Side-chain swaps in a minibinder against a Leptospirillum DUF1841 protein

The target is a DUF1841 domain-containing protein from Leptospirillum.

Target sequence: MNLFDRENQWRFSSIAQRKKVGPLEGEDQSIAELMDLHPELEPFWALGEGSASPQEVDGGIVNPFVHLMFHLQVQNQIEKEYPPEVKMAFLRLVEQGLSDHDALHAIIGVFADIAFRATRRAQTFDETEYVSSLSRLTVG

Starting binder sequence: NEDFAERLHILFYDMYFVLQQYKKMGDREKVKEIYEEFLEVLDEYKDELEEEDVELYLRAFERLYRQ

Backbone model:
Amino acid sequence: MNLFDRENQWRFSSIAQRKKVGPLEGEDQSIAELMDLHPELEPFWALGEGSASPQEVDGGIVNPFVHLMFHLQVQNQIEKEYPPEVKMAFLRLVEQGLSDHDALHAIIGVFADIAFRATRRAQTFDETEYVSSLSRLTVG
Amino acid sequence: NEDFAERLHILFYDMYFVLQQYKKMGDREKVKEIYEEFLEVLDEYKDELEEEDVELYLRAFERLYRQ
């Protein structure tokens, strides 16, 4: 799946609108639940393609579509247990006291770090470094 | 040029989120690494962005780094 495809951006805007009317089904319902975990992003879903640009909230930067796509990627890795170190890190971080959502964010941080470096270097995603970094991920 | 600017905005959001997570996890080495890389990347490409966007990135990253 192309995480930054315009088709995905339109889908997310549609889900944000439809979730207000009633429950959705399948993956669309899962996406709606992720949106509800980020109420601070609610005003931005109506922007559609415009929300691909960063927005400033309380002096920080938000990009709701990129953020949600990272969530979906990591949650898929956990569901498939591939690489297995993702689920191991998730369980370890929760045992160390993080909420489920904060543990996911920490893992997304590692994933995003390696992903942007691969893009900058025109290289494939470095799975070996991802696994190594996940193994070292701990509440400091 | 518009497509490139869009890719830069995605890159800087990615870096901002990464910096935020390493701050929360207390990984001071990674925090410094990401912030220094952000400054290098922004300096390299600032002419591709609107001045107000460059100022936004500088302000947001510095605030996060100093927290």

All structures and binding effects described here are computed, not measured.

Variant 1. The starting binder, our first reference, receives asparagine in place of His9 and alanine in place of Leu11, both in helix 1. His9 rests on the target's Pro54, and Leu11 on its Phe116 and Arg120. Predicted binding is essentially unchanged, so the reference stays. Asn9 hydrogen-bonds to the backbone of target Ala52, while Ala11 still reaches Phe116. The new bond may offset the lost packing, or neither may matter much.

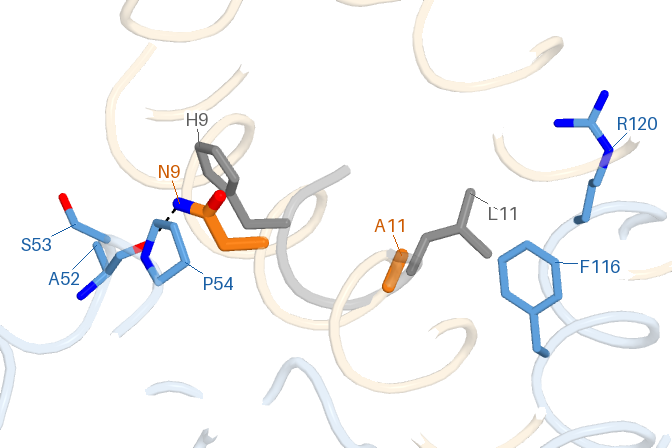
Asn9 and Ala11 with target Ala52, Pro54, Phe116 and Arg120, showing old side chains in gray, new ones in orange and target residues in blue. Each close-up shows one of several predicted models, with close polar atoms joined by dashes; the text follows the consensus of the predictions, so the two can differ.

Variant 2. Next come tryptophan in place of Tyr13 and histidine in place of Met15. Tyr13 lies against target Ile61, Val62, Asn63, Val66 and His67, hydrogen-bonding to the last; Met15 touches target Phe116. The pair is predicted to impair binding severely and is dropped. Trp13 retains only Ile61 and Asn63, and His15 finds no stable partner. The larger ring probably fits the tyrosine's site poorly, though either swap could contribute.

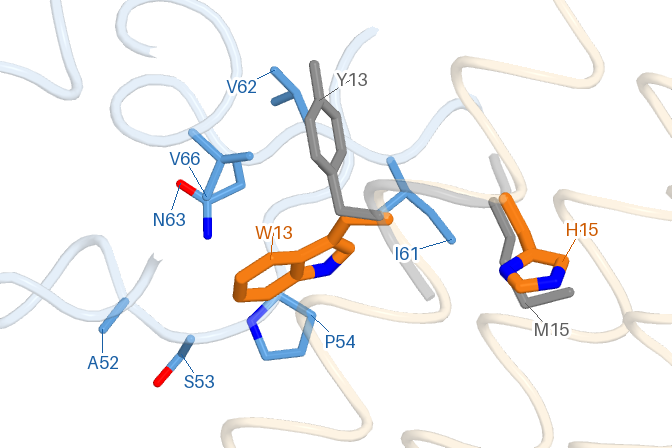
Trp13 and His15, with target Ile61, Val62, Asn63 and Val66.

Variant 3. This variant has phenylalanine in place of Asp14, a helix 1 residue facing target Phe70, Ala112 and Phe116. The swap is predicted to boost binding and enters the reference. Phe14 keeps those neighbors and adds Val66 and Ala115. Burying a carboxylate among nonpolar groups is costly, so an aromatic ring likely helps both by removing the charge and by filling the space.

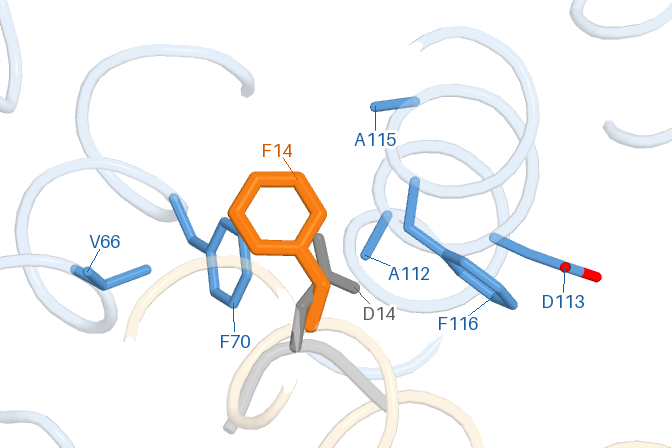
Phenylalanine in place of Asp14, with target Val66, Phe70, Ala112, Ala115 and Phe116.

Variant 4. Helix 3 takes leucine in place of Ala60, which sits against the target's Gly60 and Ile61. This is predicted to diminish binding, and alanine stays. Leu60 additionally reaches target Glu56, but the binder's Leu56 loses target Ile61 and its Arg63 loses target Gly59. The extra bulk may push the helix away from a closely fitting strand.

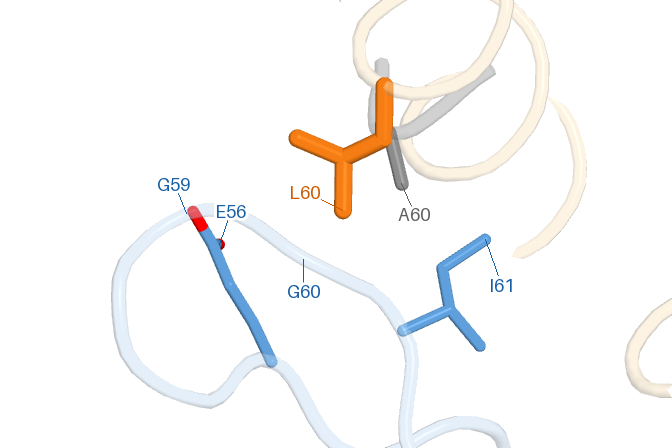
Leucine in place of Ala60, with target Glu56, Gly59, Gly60 and Ile61.

Variant 5. Here the binder has glutamate in place of Asp3, which grazes target Arg6, and tyrosine in place of Arg63, which contacts target Gly59. The prediction hardly moves, and neither swap is kept. Glu3 makes no lasting contact, and Tyr63 only brushes Gly59. Both lie near the ends of the binder and seem to contribute little.

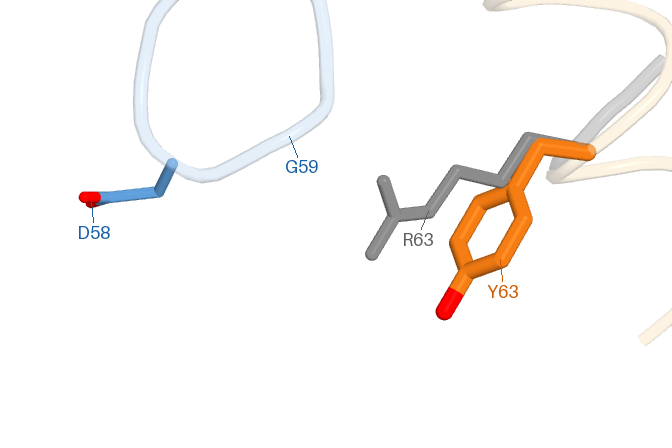
Tyrosine in place of Arg63, with target Asp58 and Gly59.

Variant 6. Glycine in place of Tyr57 removes a helix 3 ring that lies on target Pro54 and Ile61. The swap is predicted to diminish binding sharply and is discarded. Gly57 scarcely reaches Ile61, and the neighboring Leu56 of the binder loses that contact. Lost nonpolar packing is the likely cause, perhaps compounded by glycine's tendency to destabilize helices.

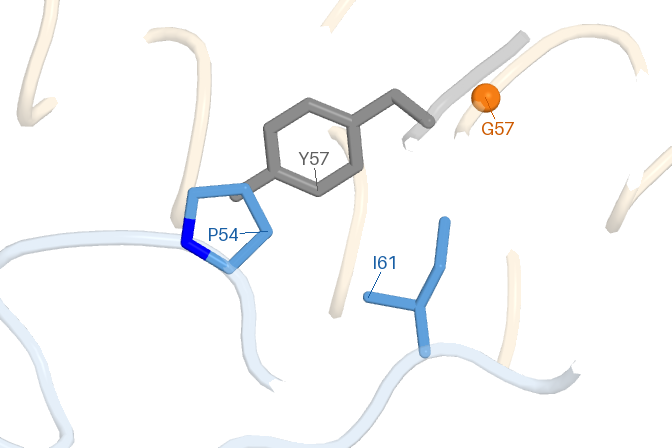
Glycine in place of Tyr57, with target Pro54 and Ile61.

Variant 7. Helix 1 receives phenylalanine in place of Val18, which touches target Ala112 and Asp113. Binding is predicted to stay about level, so valine remains. Phe18 extends to target Gly109 and Phe116, while the binder's Ile34 loses Phe116 and its Glu33 loses a salt bridge to target Arg117. The ring apparently trades one set of contacts for another.

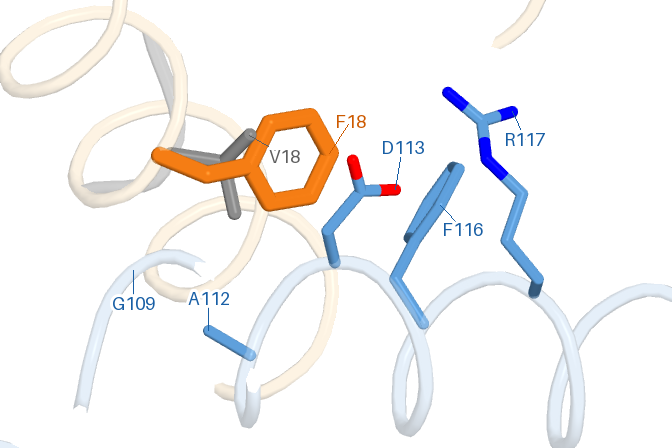
Phenylalanine in place of Val18, with target Gly109, Ala112, Asp113 and Phe116.

Variant 8. The swaps are methionine in place of Glu6 and glutamine in place of Glu37. Glu6 forms a salt bridge with target Arg6; Glu37, in helix 2, pairs with target Arg117 and Arg120 and touches Phe116. No appreciable change in binding is predicted, and the reference stands. Met6 lies against target Phe4 and Arg6, while Gln37 only skims Phe116 and Arg120. Either the salt bridges are worth little or the methionine's packing compensates.

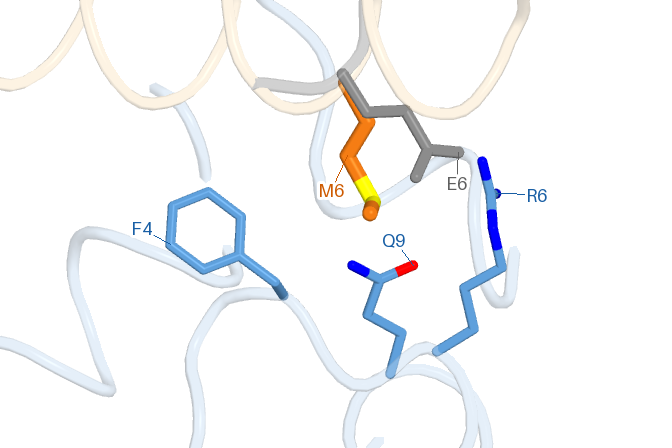
Methionine in place of Glu6, with target Phe4, Arg6 and Gln9.

Variant 9. This variant carries serine in place of Tyr13 and aspartate in place of Glu44. Tyr13 now contacts target Val62, Asn63, Val66, His67 and Phe70, with its hydrogen bond to His67; Glu44 pairs with target Arg120. Together the swaps are predicted to impair binding greatly, and both are dropped. Ser13 makes only glancing contacts, and Asp44 loses the salt bridge. Serine is probably too short to replace the tyrosine, although its effect is not isolated.

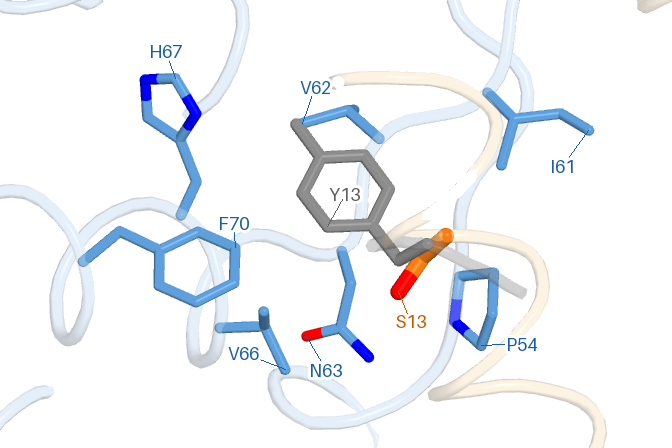
Serine in place of Tyr13, with target Val62, Asn63, Val66, His67 and Phe70.

Variant 10. Helix 1 takes glutamine in place of Tyr22, a hydrogen-bond partner of target Asp113. Predicted binding is much the same, and the swap is not adopted. Gln22 has no persistent target contact, but the binder's Lys30 forms a salt bridge with Asp113, which may make up for the missing bond.

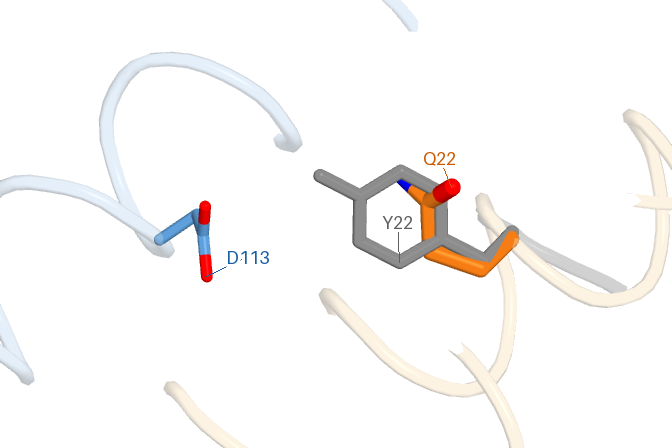
Glutamine in place of Tyr22, with target Asp113.

Variant 11. Now the binder has phenylalanine in place of Glu6 and glutamate in place of Gln21. Glu6 pairs with target Arg6, and Gln21 rests on target His105 and Gly109. The combination is predicted to improve binding and becomes the reference. Phe6 settles against target Arg6, Gln9, Ala52 and Phe65, while Glu21 keeps the glutamine's neighbors. The ring's broader packing is a plausible explanation, but the gain cannot be assigned to either swap alone.

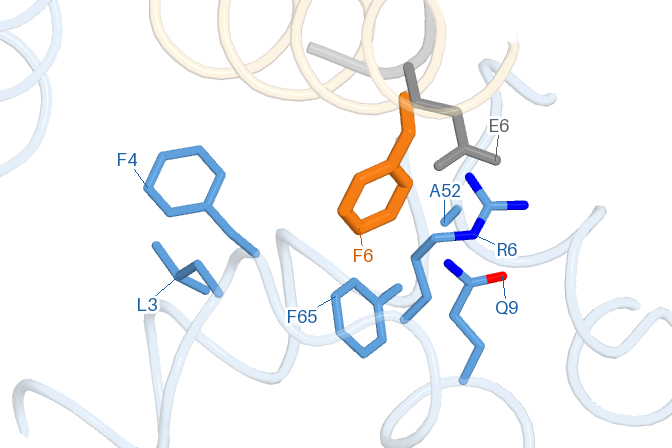
Phenylalanine in place of Glu6, with target Arg6, Gln9, Ala52 and Phe65.

Variant 12. Helix 1 receives leucine in place of Arg7, which has no regular target partner, and valine in place of Phe17, which contacts target Phe70, His105, Ile108 and Gly109. These swaps are predicted to diminish binding markedly and are set aside. Leu7 brushes target Thr119, while Val17 touches only Phe70 and Ala112. Valine's inability to span the site is the likelier cause, though leucine may share responsibility.

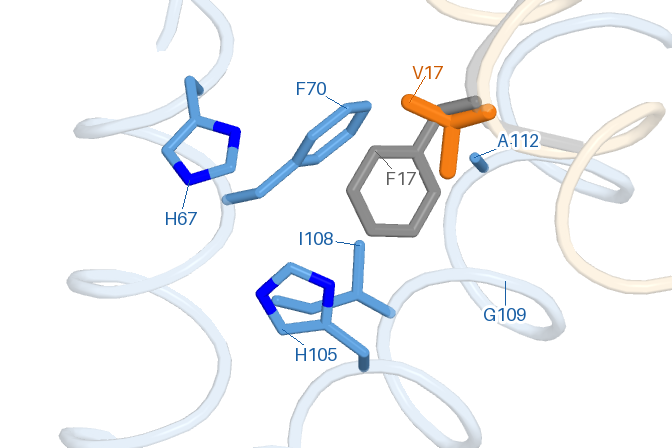
Valine in place of Phe17, with target Phe70, His105, Ile108, Gly109 and Ala112.

Variant 13. Phenylalanine in place of Tyr13 and of Tyr57 removes a hydroxyl from each. Tyr13 hydrogen-bonds to target His67 and packs beside Val66 and Phe70; Tyr57 covers target Pro54 and Ile61. The variant is predicted to impair binding severely, so both tyrosines stay. Phe57 keeps the same partners, but Phe13 leaves Val66, His67 and Phe70 and shifts toward Ala52, Pro54 and Ile61. This suggests that the Tyr13 hydroxyl holds its ring in position, without excluding an effect at 57.

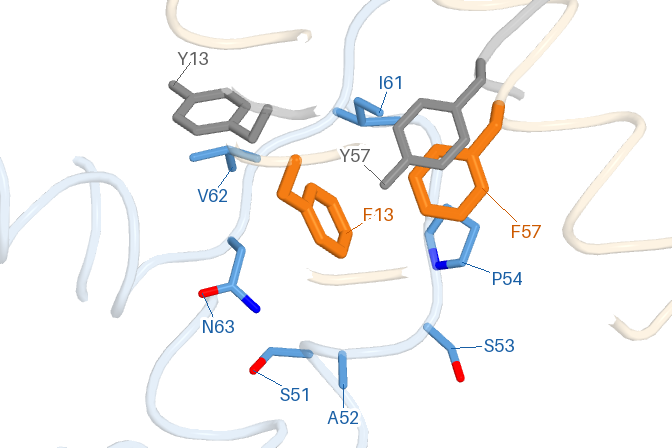
Phenylalanine in place of Tyr13 and Tyr57, with target Ala52, Pro54, Ile61, Val62 and Asn63.

Variant 14. The single swap is leucine in place of Glu21, which lies against target His105 and Gly109. It is predicted to impair binding, and glutamate is retained. Leu21 touches Gly109 but no longer His105. A longer, polar side chain may suit the histidine better, consistent with both glutamine and glutamate reaching it.

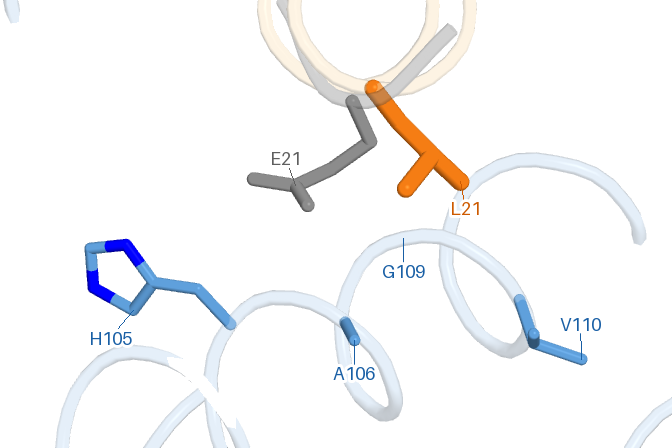
Leucine in place of Glu21, with target His105, Ala106, Gly109 and Val110.

Variant 15. Helix 3 takes glutamate in place of Asp53, which contacts target Pro54. The predicted effect on binding is negligible, leaving the reference as it is. Glu53 only grazes target Ser53 and Pro54. The charge is conserved, and this contact is probably a minor one.

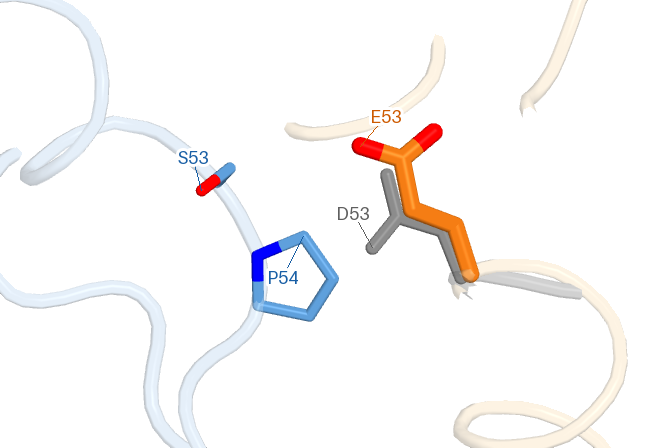
Glutamate in place of Asp53, with target Ser53 and Pro54.

Variant 16. This variant has histidine in place of Tyr13, the partner of target His67 and Phe70, and leucine in place of Tyr57, which spans target Pro54 and Ile61. The pair is predicted to diminish binding steeply and is not kept. His13 holds on to target Val62, Asn63 and Val66 but loses His67 and Phe70, while Leu57 reaches only Pro54. Both side chains appear too short, and their effects cannot be separated.

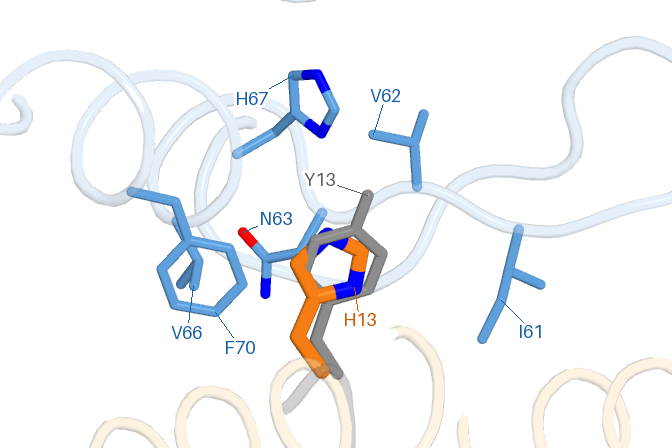
Histidine in place of Tyr13, with target Val62, Asn63, Val66, His67 and Phe70.

Variant 17. The swaps are tyrosine in place of Phe6 and alanine in place of Tyr16. Phe6 contacts target Arg6, Gln9, Ala52 and Phe65, and Tyr16 lies on target Ile61. They are predicted to impair binding heavily, and the reference stands. Tyr6 gains a hydrogen bond to Gln9 but loses Phe65, while Ala16 hardly reaches Ile61. Lost nonpolar packing at either site could account for the decline.

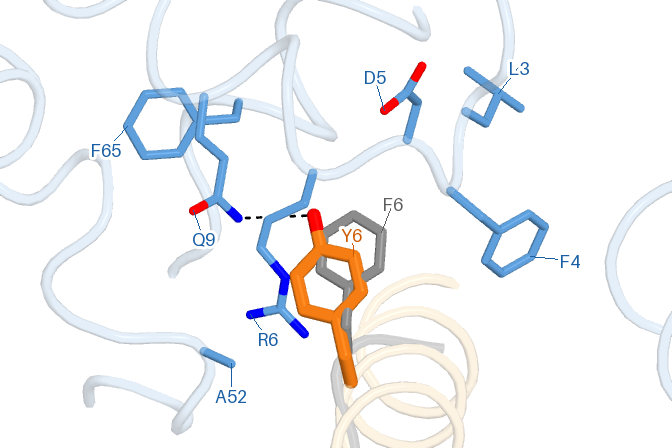
Tyrosine in place of Phe6, with target Arg6, Gln9, Ala52 and Phe65.

Variant 18. The binder receives glutamate in place of Asp3, which in this reference forms a salt bridge with target Arg6. Binding is predicted to hold steady, and aspartate stays. Glu3 makes the same salt bridge, so either acid seems to serve.

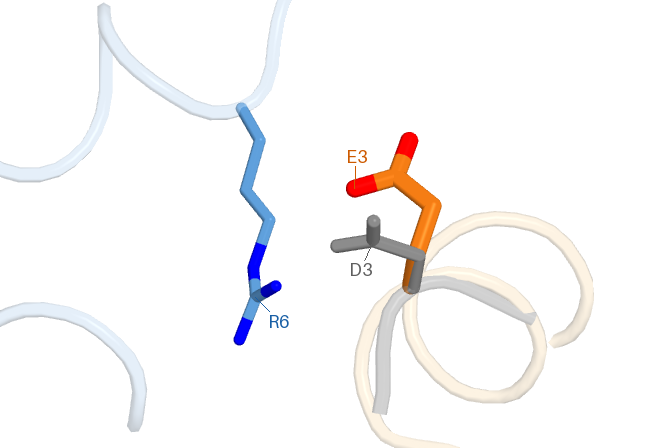
Glutamate in place of Asp3, with target Arg6.

The best design is variant 11, which carries phenylalanine in place of Glu6 and Asp14 and glutamate in place of Gln21. It is predicted to bind far better than the starting binder, and its interface is modelled with confidence.

Final binder sequence: NEDFAFRLHILFYFMYFVLQEYKKMGDREKVKEIYEEFLEVLDEYKDELEEEDVELYLRAFERLYRQ

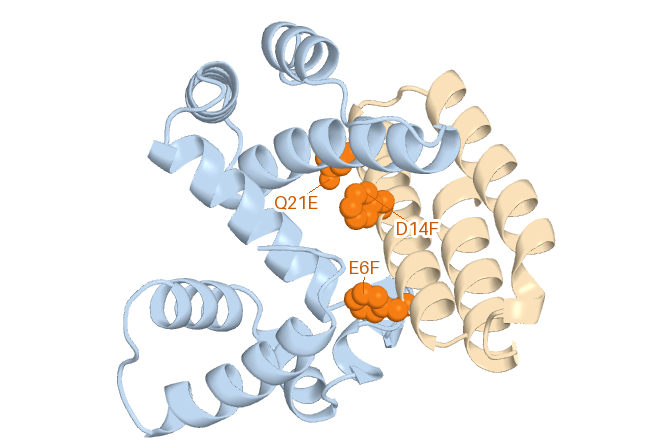
The final complex, with the target in pale blue, the binder in pale orange and the side chains that differ from the start as orange spheres.

Against this target, the predictions favor an interface built on aromatic residues in helix 1. Binder position 14 prefers phenylalanine to aspartate in the nonpolar site formed by target Val66, Phe70, Ala112, Ala115 and Phe116. They also favor keeping Tyr13 with its hydrogen bond to target His67, Phe17 against target Phe70 and Ile108, Phe6 beside target Phe65 and Tyr16 on target Ile61, although the evidence for these comes from paired swaps. At binder position 21, glutamate suits target His105 better than leucine does.

In helix 3, the predictions favor a large side chain such as Tyr57 over target Pro54 and Ile61, and a small one at binder position 60. They disfavor shrinking the aromatic residues, removing the Tyr13 hydroxyl or crowding the target strand at Gly60 and Ile61. The swaps tried at binder positions 3, 18, 22 and 53 make little predicted difference, so an added contact or a preserved hydrogen bond does not by itself signal a better design.